# An antibody interface on a CdiA toxin EC869-like domain

The target is a CdiA toxin EC869-like domain-containing protein from Micromonosporaceae, possibly represented here by a single domain. The site combines a helical face, adjacent strands and connecting loops. The binder is an antibody Fv, numbered sequentially along each chain.

Target: MDEMGLKGMPAPNNPTIDAFDPVTGTATSIKTKALHEGFYNGKALQTELRRDVRKLERYEGKTFGDAVINKDDIRHRQLIVGIPSGTVSNEQYAAMVDGYRYGLKRQVDVIYVIVK

Starting design: VH: EVQLVESGGALVQPGRSLRLSCAASGFTSSNGASHWVRQAPGKGLEWVSGINSNGDKTGYADSVKGRFTISRDNAKNSLYLQVNSLRAEDTALYYCVKTLGIIDGDNPRNFEADYWGQGTLVTVSS VL: DIVMTQFPLSLPVTPGEPASISCRSSQSLLNSDGNNLLDWYLQKPGQSPQLLIYLASNRLSGVPDRFSGSGSGTDFTLKISRVEAEDVGVYYCMQLLDDLTFGQGTRLEIK

A model of the two together, with the target as the first chain:
């Protein structure tokens, strides 16, 4: 199993999360935001980041196939936002600050990572 | 809400050592760099040391190189500063500061200082 | 070694008047994205520094709109359109392109 945040039990059929680590109780959602495509001005990016935070905040576990994640097993919620290489505009940075702080208030840890 | 709480400051004689700690509450423990910034009484802000999110890059102001060591424990969501061979000019309120950044291999792009603690006072007096 | 220089160091202001604080860096603060890695802080008497402006011009949520930041590269300005009594304190610019370094501070006082 890849150590890159998929420690333990990957969740390939879970529409809300991509991985769950039963040792730490960490539910991880991974999203890629292609900032150079024409959709992502700062407002659009802010709206999507807030939506992604809310989806993960509201995740309560699920039984699917042989994988079971109970609500009480979830001790940490992590949103990893992948950013393809390229420039980030001032208003996109402002949206990312907003998304991070929105997550803090909702106990969702937002992490921004360059994806190669 | 994120809170940063510094501890370990004390009144000590020159040449002594202290270990300063910063505990973060909240869940954003590894996003961005962490720093120690100090302020001598009646003086401005002075950066002391910084450490990146995974702990493998550190930096120090020239005034503290060789005497101070920064470290972090991400599992405990904690930041430390070992301050050795203390001098009178090290007298200051020591703040813990965390920045928000984008992780890019070993080279994070910091773009906001997130939070400051209230500080822990180190007084070095004969 | 990025050196930050603030001007003026002391700024007495009549309430209701504008104020302007300059900050100059020894190197460009533009990052690879073309964004300026410069923050403005206010330290009110007896308090920790508080962030006002990040990336040279972005006002943090909750900061009054009488505060504005501008500038690029090496020259930056914080403006207060109408100074109020609660604005008293020491203002710092800070670069975060390479470690952190601060300007010397500008003490804003009501005269």
């Amino acid at each position: 199993m890849d150590e890159m945040g998929l420690k333990g039990m990957p969740a390939p059929n879970n529409p809300t999360i991509d991985a769950f680590d039963p040792v730490t109780g960490t539910a991880t959602s991974i999203k890629t935001k292609a900032l150079h495509e024409g959709f992502y001005n700062g407002k659009a990016l802010q709206t999507e980041l807030r939506r992604d935070v809310r989806k993960l905040e509201r995740y309560e576990g699920k039984t699917f196939g042989d994988a079971v994640i109970n609500k009480d097993d979830i001790r940490h919620r992590q949103l990893i936002v992948g950013i393809p290489s390229g420039t980030v505009s001032n208003e996109q940075y402002a949206a990312m600050v907003d998304g991070y702080r929105y997550g803090l208030k909702r106990q969702v840890d937002v992490i921004y990572v360059i994806v190669k | 809400e994120v809170q940063l709480v510094e501890s370990g400051g004390a009144l000590v004689q020159p040449g002594r050592s202290l270990r300063l700690s910063c505990a973060a509450s909240g869940f954003t423990s590894s996003n961005g760099a962490s720093h120690w910034v100090r302020q001598a009484p009646g003086k401005g802000l002075e950066w002391v040391s910084g450490i990146n999110s995974n702990g493998d890059k550190t930096g120090y102001a020239d005034s503290v190189k060789g005497r101070f060591t920064i470290s972090r424990d991400n599992a405990k969501n904690s930041l430390y500063l070992q301050v050795n061979s203390l001098r009178a000019e090290d007298t200051a309120l020591y703040y813990c500061v965390k920045t928000l950044g984008i992780i890019d291999g070993d080279n994070p792009r910091n773009f906001e200082a997130d939070y400051w603690g209230q500080g822990t006072l180190v007084t070095v007096s004969s | 070694d990025i050196v930050m220089t603030q001007f003026p160091l002391s700024l007495p202001v009549t309430p209701g008047e504008p104020a302007s604080i300059s900050c100059r860096s020894s190197q460009s603060l533009l990052n690879s994205d073309g964004n300026n890695l410069l923050d403005w802080y206010l330290q009110k008497p007896g308090q920790s520094p508080q962030l006002l402006i990040y990336l040279a011009s972005n006002r943090l949520s909750g900061v009054p709109d009488r505060f504005s930041g501008s500038g690029s590269g090496t020259d930056f300005t914080l403006k207060i359109s109408r100074v109020e009594a609660e604005d008293v304190g020491v203002y710092y610019c800070m670069q975060l392109l390479d470690d952190l370094t601060f300007g010397q501070g500008t003490r804003l006082e009501i005269k």

All structures and outcomes described here are model predictions, not laboratory measurements. In each step, a script applies one or more mutations to the current lead, the best design so far, and the result is compared with that lead.

## The light chain and the helical face

The first step is light p.Leu60Phe, at a CDR-L2 leucine that rests against target Arg101. Computed binding goes down. Phenylalanine still touches Arg101, while heavy Glu112 loses its salt bridge to that residue and heavy Ser30 gains hydrogen bonds to target Asp109. These mixed changes offer no clear explanation.

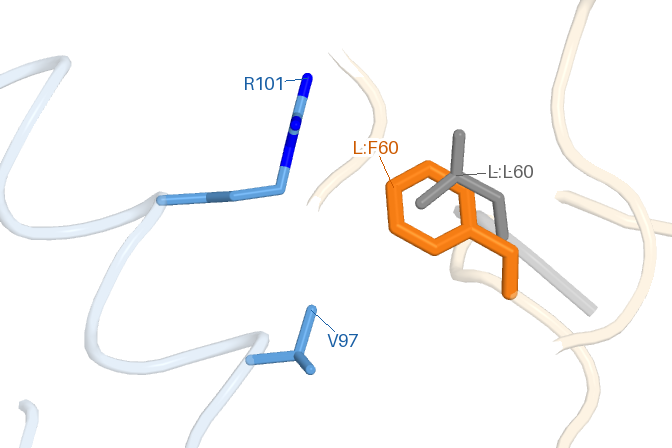
Light p.Leu60Phe beside target Val97 and Arg101, with the old side chain gray, the new one orange and target residues blue. These views use one predicted model apiece and draw its polar contacts as dashes; the text follows the consensus of the predictions, so the two can differ.

Light p.Asp33Asn alters a CDR-L1 aspartate that lies against target Thr87, Val88 and Tyr93, hydrogen-bonding to the Val88 backbone and to Tyr93. The design is far less likely to bind, by the model, which cannot place it reliably. Asparagine is similar in size but neutral, with a donor replacing one acceptor, so the site may depend on a precisely positioned carboxylate.

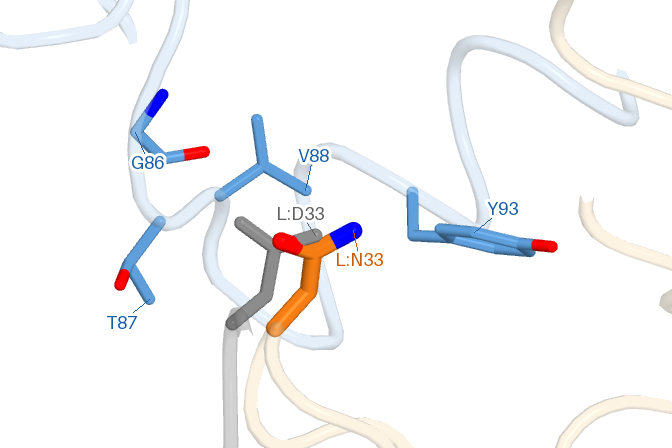
Light p.Asp33Asn with target Gly86, Thr87, Val88 and Tyr93.

Heavy p.Glu112Met replaces the CDR-H3 glutamate that touches target Val97 and pairs with Arg101. The modelled interaction gets stronger, and this design becomes the current lead. Methionine keeps the Val97 contact without the salt bridge. Heavy Ser30 gains hydrogen bonds to target Asp109, and light Asp33 forms a main-chain bond with target Val88. A flexible nonpolar side chain probably suits the valine's surroundings better than a charge does.

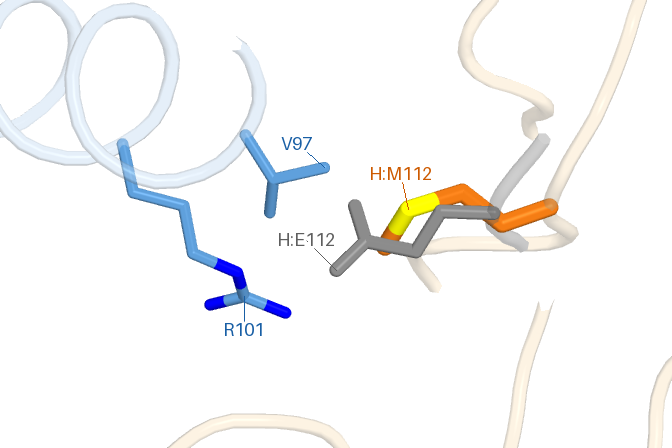
Heavy p.Glu112Met with target Val97 and Arg101.

## CDR-H3 and its neighbors

The next step combines heavy p.Ile102Trp, heavy p.Arg109Val and light p.Ser57Thr. The isoleucine sits among target Tyr93, Met96, Tyr112, Val113 and Ile114, the arginine grazes Ile114, and the serine hydrogen-bonds to Asn90. The combination is computed to be unfavorable. Tryptophan loses Met96 and Val113, valine finds no stable partner, and threonine keeps the Asn90 bond. Light Asp33 also loses its main-chain bond to target Val88. The indole may be too bulky, but its effect is not isolated.

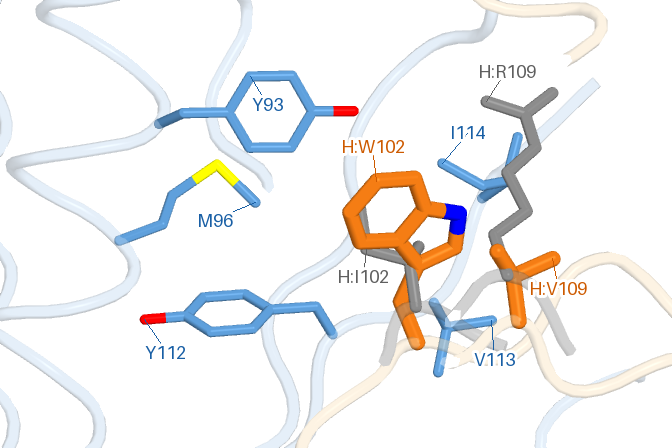
Heavy p.Ile102Trp and p.Arg109Val with target Tyr93, Met96, Tyr112, Val113 and Ile114.

Light p.Tyr54Leu changes a framework tyrosine lying against target Val97. Computed binding falls. Leucine only brushes the valine, although heavy Met112 now reaches target Tyr100. The longer, broader aromatic side chain probably covers this nonpolar part of the helix better.

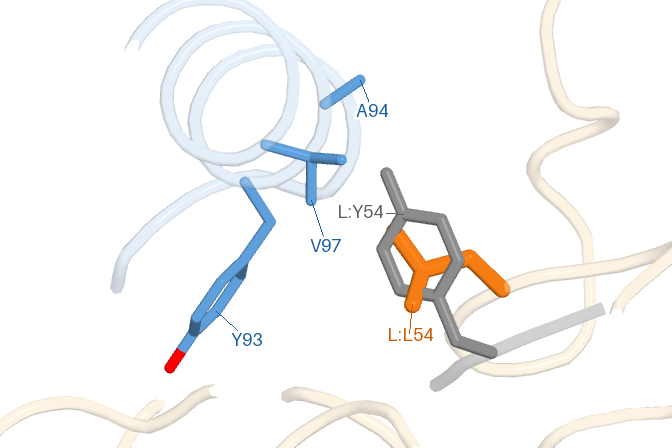
Light p.Tyr54Leu with target Tyr93, Ala94 and Val97.

Heavy p.Ile102Pro acts on the isoleucine lodged between the target's helix and strand. The modelled interaction is about the same, and the lead is retained. Proline keeps target Tyr93, Tyr112 and Ile114 but gives up Met96 and Val113. Tryptophan loses the same partners, so their loss alone is unlikely to explain that earlier decline. A compact nonpolar residue appears sufficient.

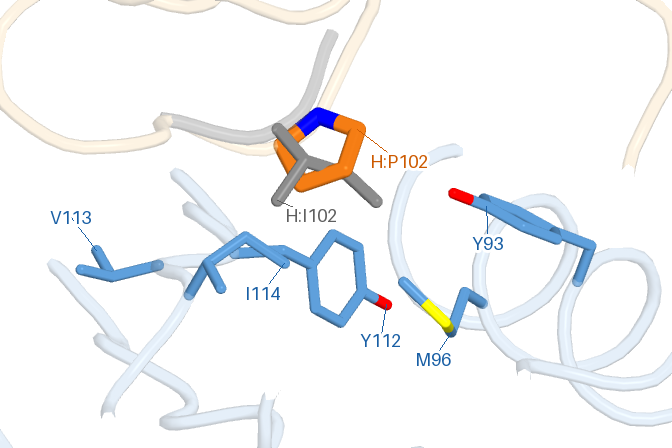
Heavy p.Ile102Pro with target Tyr93, Met96, Tyr112, Val113 and Ile114.

Heavy p.Ser30Glu, light p.Asp33Glu and light p.Tyr54Ser are then applied together. The serine hydrogen-bonds to target Asp109, the aspartate to Val88 and Tyr93, and the tyrosine covers Val97. Computed binding drops sharply, and no dependable binding geometry emerges. Each mutation could contribute: heavy Glu30 may repel target Asp109, light Glu33 may overreach its partners, and light Ser54 offers little nonpolar surface.

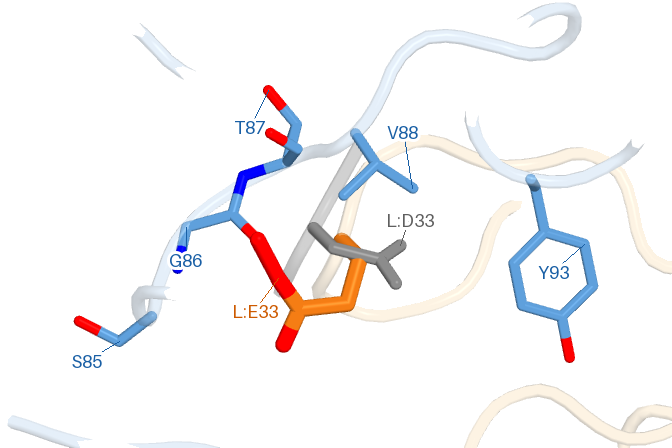
Light p.Asp33Glu with target Ser85, Gly86, Thr87, Val88 and Tyr93.

Heavy p.Ile103Arg concerns a CDR-H3 residue that touches target Ile111 and Val113 and forms main-chain hydrogen bonds with Tyr112 and Ile114. The design is about as likely to bind, by the model, and is not adopted. Arginine preserves all these contacts. The pairing with the target strand uses backbone atoms, and arginine's aliphatic stem can presumably supply the packing.

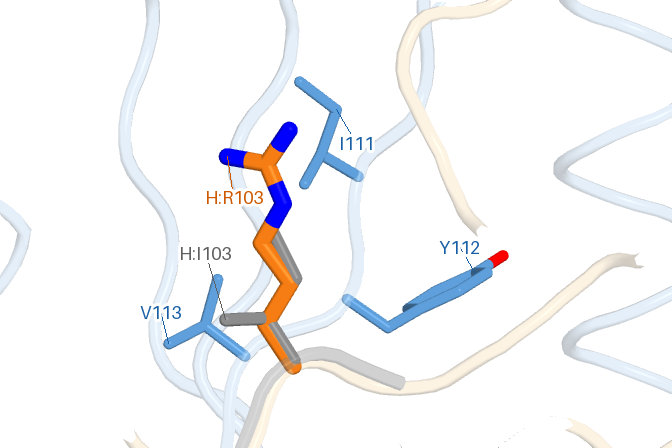
Heavy p.Ile103Arg with target Ile111, Tyr112 and Val113.

## CDR-H1, CDR-H3 and CDR-L3

Heavy p.Ser29Phe replaces a CDR-H1 serine that touches target Tyr100 and hydrogen-bonds to Asp109. Computed binding is essentially unchanged, so the lead stands. Phenylalanine makes no lasting contact, and heavy Phe27 loses target Gln107, Val108 and Asp109. Heavy Thr28, however, now bonds to Asp109, suggesting that the loop can compensate by rearranging.

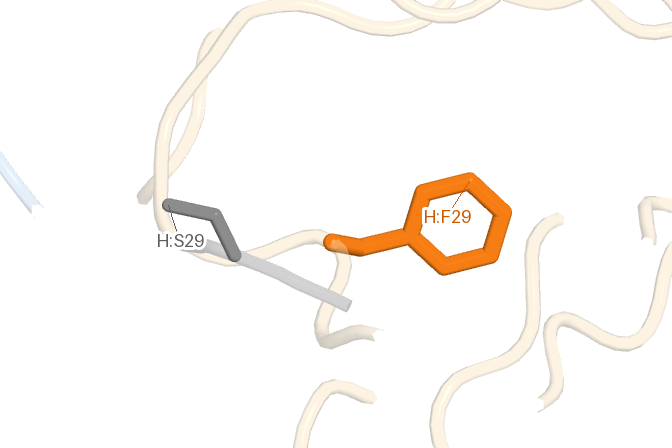
Heavy p.Ser29Phe, with the old binder laid onto the new pose and no target residue close enough to be drawn.

Another step joins heavy p.Ser29Ile, p.Leu100Phe and p.Ile102Val. The serine contacts target Tyr100 and Asp109, the leucine touches Tyr100, and the isoleucine occupies the patch around Tyr93 and Tyr112. The set is computed to be roughly neutral and is not kept. Heavy Ile29 disengages, and heavy Thr28 again bonds to target Asp109. The new phenylalanine reaches both target Tyr100 and Tyr112, while the valine contacts Ile83, Tyr112 and Ile114. Gains and losses may cancel.

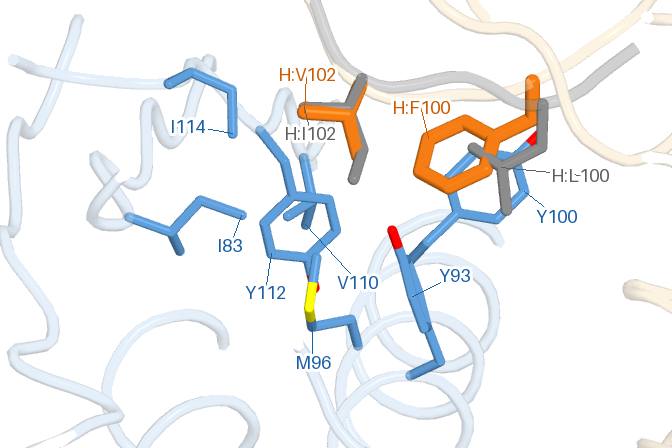
Heavy p.Ile102Val and p.Leu100Phe with target Ile83, Tyr93, Met96, Tyr100, Val110, Tyr112 and Ile114.

Light p.Asp99Pro changes a CDR-L3 residue with no persistent target contact. The modelled interaction holds steady, as does the lead. Proline also stays clear of the target, which probably explains the indifference.

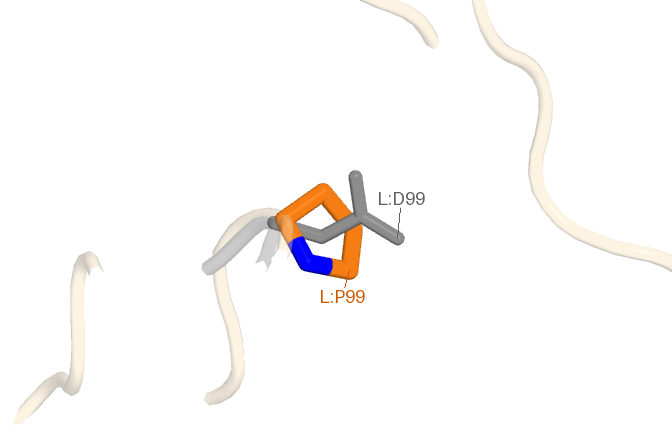
Light p.Asp99Pro, with no target residue close enough to be drawn.

## The helix from Asn90 to Leu104

Heavy p.Asp114Leu, heavy p.Tyr115Val and light p.Asn35Phe come next. The aspartate hydrogen-bonds to target Tyr100 and pairs with Arg101, the tyrosine covers Leu104, and the asparagine bonds to the Val88 backbone beside Tyr93. The modelled interaction gets much weaker. The new leucine touches target Tyr100, the valine scarcely reaches Leu104, and the phenylalanine lies against Asn90 and Tyr93. Heavy Ser29 and Ser30 also lose their bonds to target Asp109. Trading directed polar interactions for packing is a plausible cause, though no single mutation can be blamed.

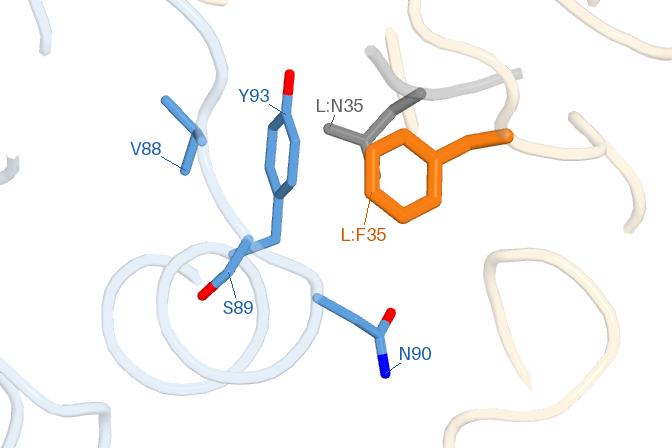
Light p.Asn35Phe with target Val88, Ser89, Asn90 and Tyr93.

Light p.Asn58Tyr enlarges a CDR-L2 residue that touches target Asn90 and hydrogen-bonds to its backbone. The design is less likely to bind, by the model. Tyrosine spreads over target Asn90, Glu91 and Ala94 and bonds to the Glu91 backbone instead. Farther away, heavy Asp104 loses a salt bridge to target Lys116, and heavy Asn31 leaves target Ile111. The ring may shift the Fv enough to outweigh its added contacts.

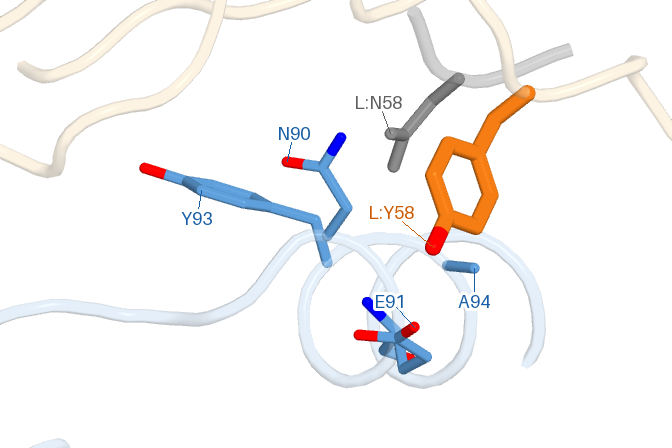
Light p.Asn58Tyr with target Asn90, Glu91, Tyr93 and Ala94.

Heavy p.Leu100Phe, heavy p.Phe111Ile and light p.Leu60Phe form the following step. The heavy leucine touches target Tyr100, the phenylalanine Tyr93 and Val97, and the light leucine Arg101. Computed binding goes up, and all three mutations enter the current lead. Heavy Phe100 spans target Tyr100 and Tyr112, heavy Ile111 retains only Tyr93, and light Phe60 stays against Arg101. Heavy Met112 also reaches target Tyr100.

Redistributing bulk within CDR-H3 may improve the fit, but the credit belongs to the set. Heavy p.Leu100Phe appears earlier in a neutral combination, and light p.Leu60Phe is computed to be unfavorable alone in the starting design, so context probably matters.

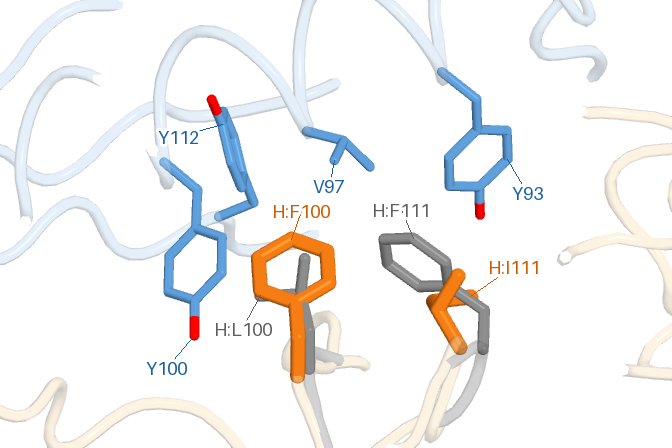
Heavy p.Leu100Phe and p.Phe111Ile with target Tyr93, Val97, Tyr100 and Tyr112.

Heavy p.Met112Val, light p.Asn58Tyr and light p.Phe60Gln alter residues that contact target Val97 and Tyr100, Asn90, and Arg101, respectively. The combination is computed to be strongly unfavorable. Valine loses both of methionine's partners and merely grazes target Arg101. Tyrosine touches Asn90 and Ala94 without the backbone bond, and glutamine hydrogen-bonds to Arg101. Lost nonpolar packing may add to the cost already seen for light p.Asn58Tyr alone.

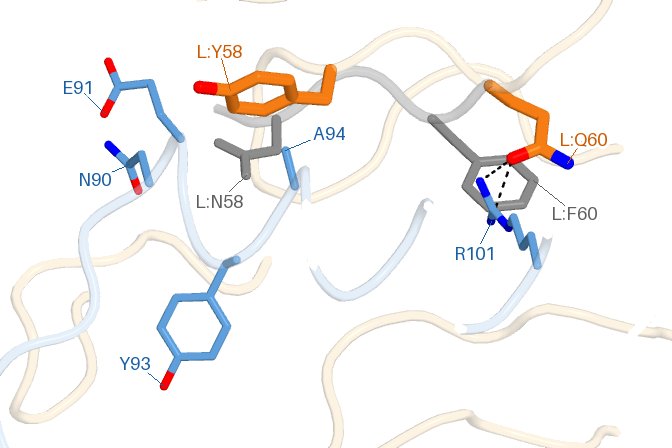
Light p.Asn58Tyr and p.Phe60Gln with target Asn90, Glu91, Tyr93, Ala94 and Arg101.

## The interface as a whole

The best design carries heavy p.Leu100Phe, p.Phe111Ile and p.Glu112Met, together with light p.Leu60Phe. It is far more likely to bind than the starting design, by the model, and its interface is predicted with confidence.

Final design: VH: EVQLVESGGALVQPGRSLRLSCAASGFTSSNGASHWVRQAPGKGLEWVSGINSNGDKTGYADSVKGRFTISRDNAKNSLYLQVNSLRAEDTALYYCVKTFGIIDGDNPRNIMADYWGQGTLVTVSS VL: DIVMTQFPLSLPVTPGEPASISCRSSQSLLNSDGNNLLDWYLQKPGQSPQLLIYLASNRFSGVPDRFSGSGSGTDFTLKISRVEAEDVGVYYCMQLLDDLTFGQGTRLEIK

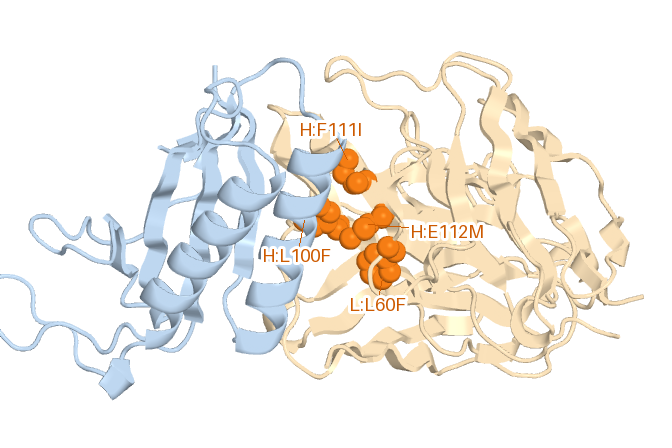
The final complex, with the target pale blue, the binder pale orange and side chains that differ from the start shown as orange spheres.

The predictions favor a nonpolar center over target Tyr93, Val97, Tyr100 and Tyr112. Methionine at heavy 112 and tyrosine at light 54 suit target Val97, and a compact nonpolar residue suffices at heavy 102. Heavy Phe100, heavy Ile111 and light Phe60 are supported as a group. Heavy 103 pairs with the target strand through its backbone and accepts isoleucine or arginine, while heavy 29 and light 99 tolerate the substitutions tried.

Around this center, the predictions favor short polar side chains, most clearly light Asp33 at target Val88 and Tyr93 and light Asn58 at target Asn90. Combined mutations give less direct support for keeping light Asn35 and heavy Ser30, Asp114 and Tyr115. The changes to avoid, by the model, are replacing light Asp33, shortening the side chains over target Val97, and substituting bulky rings for the asparagines near target Asn90.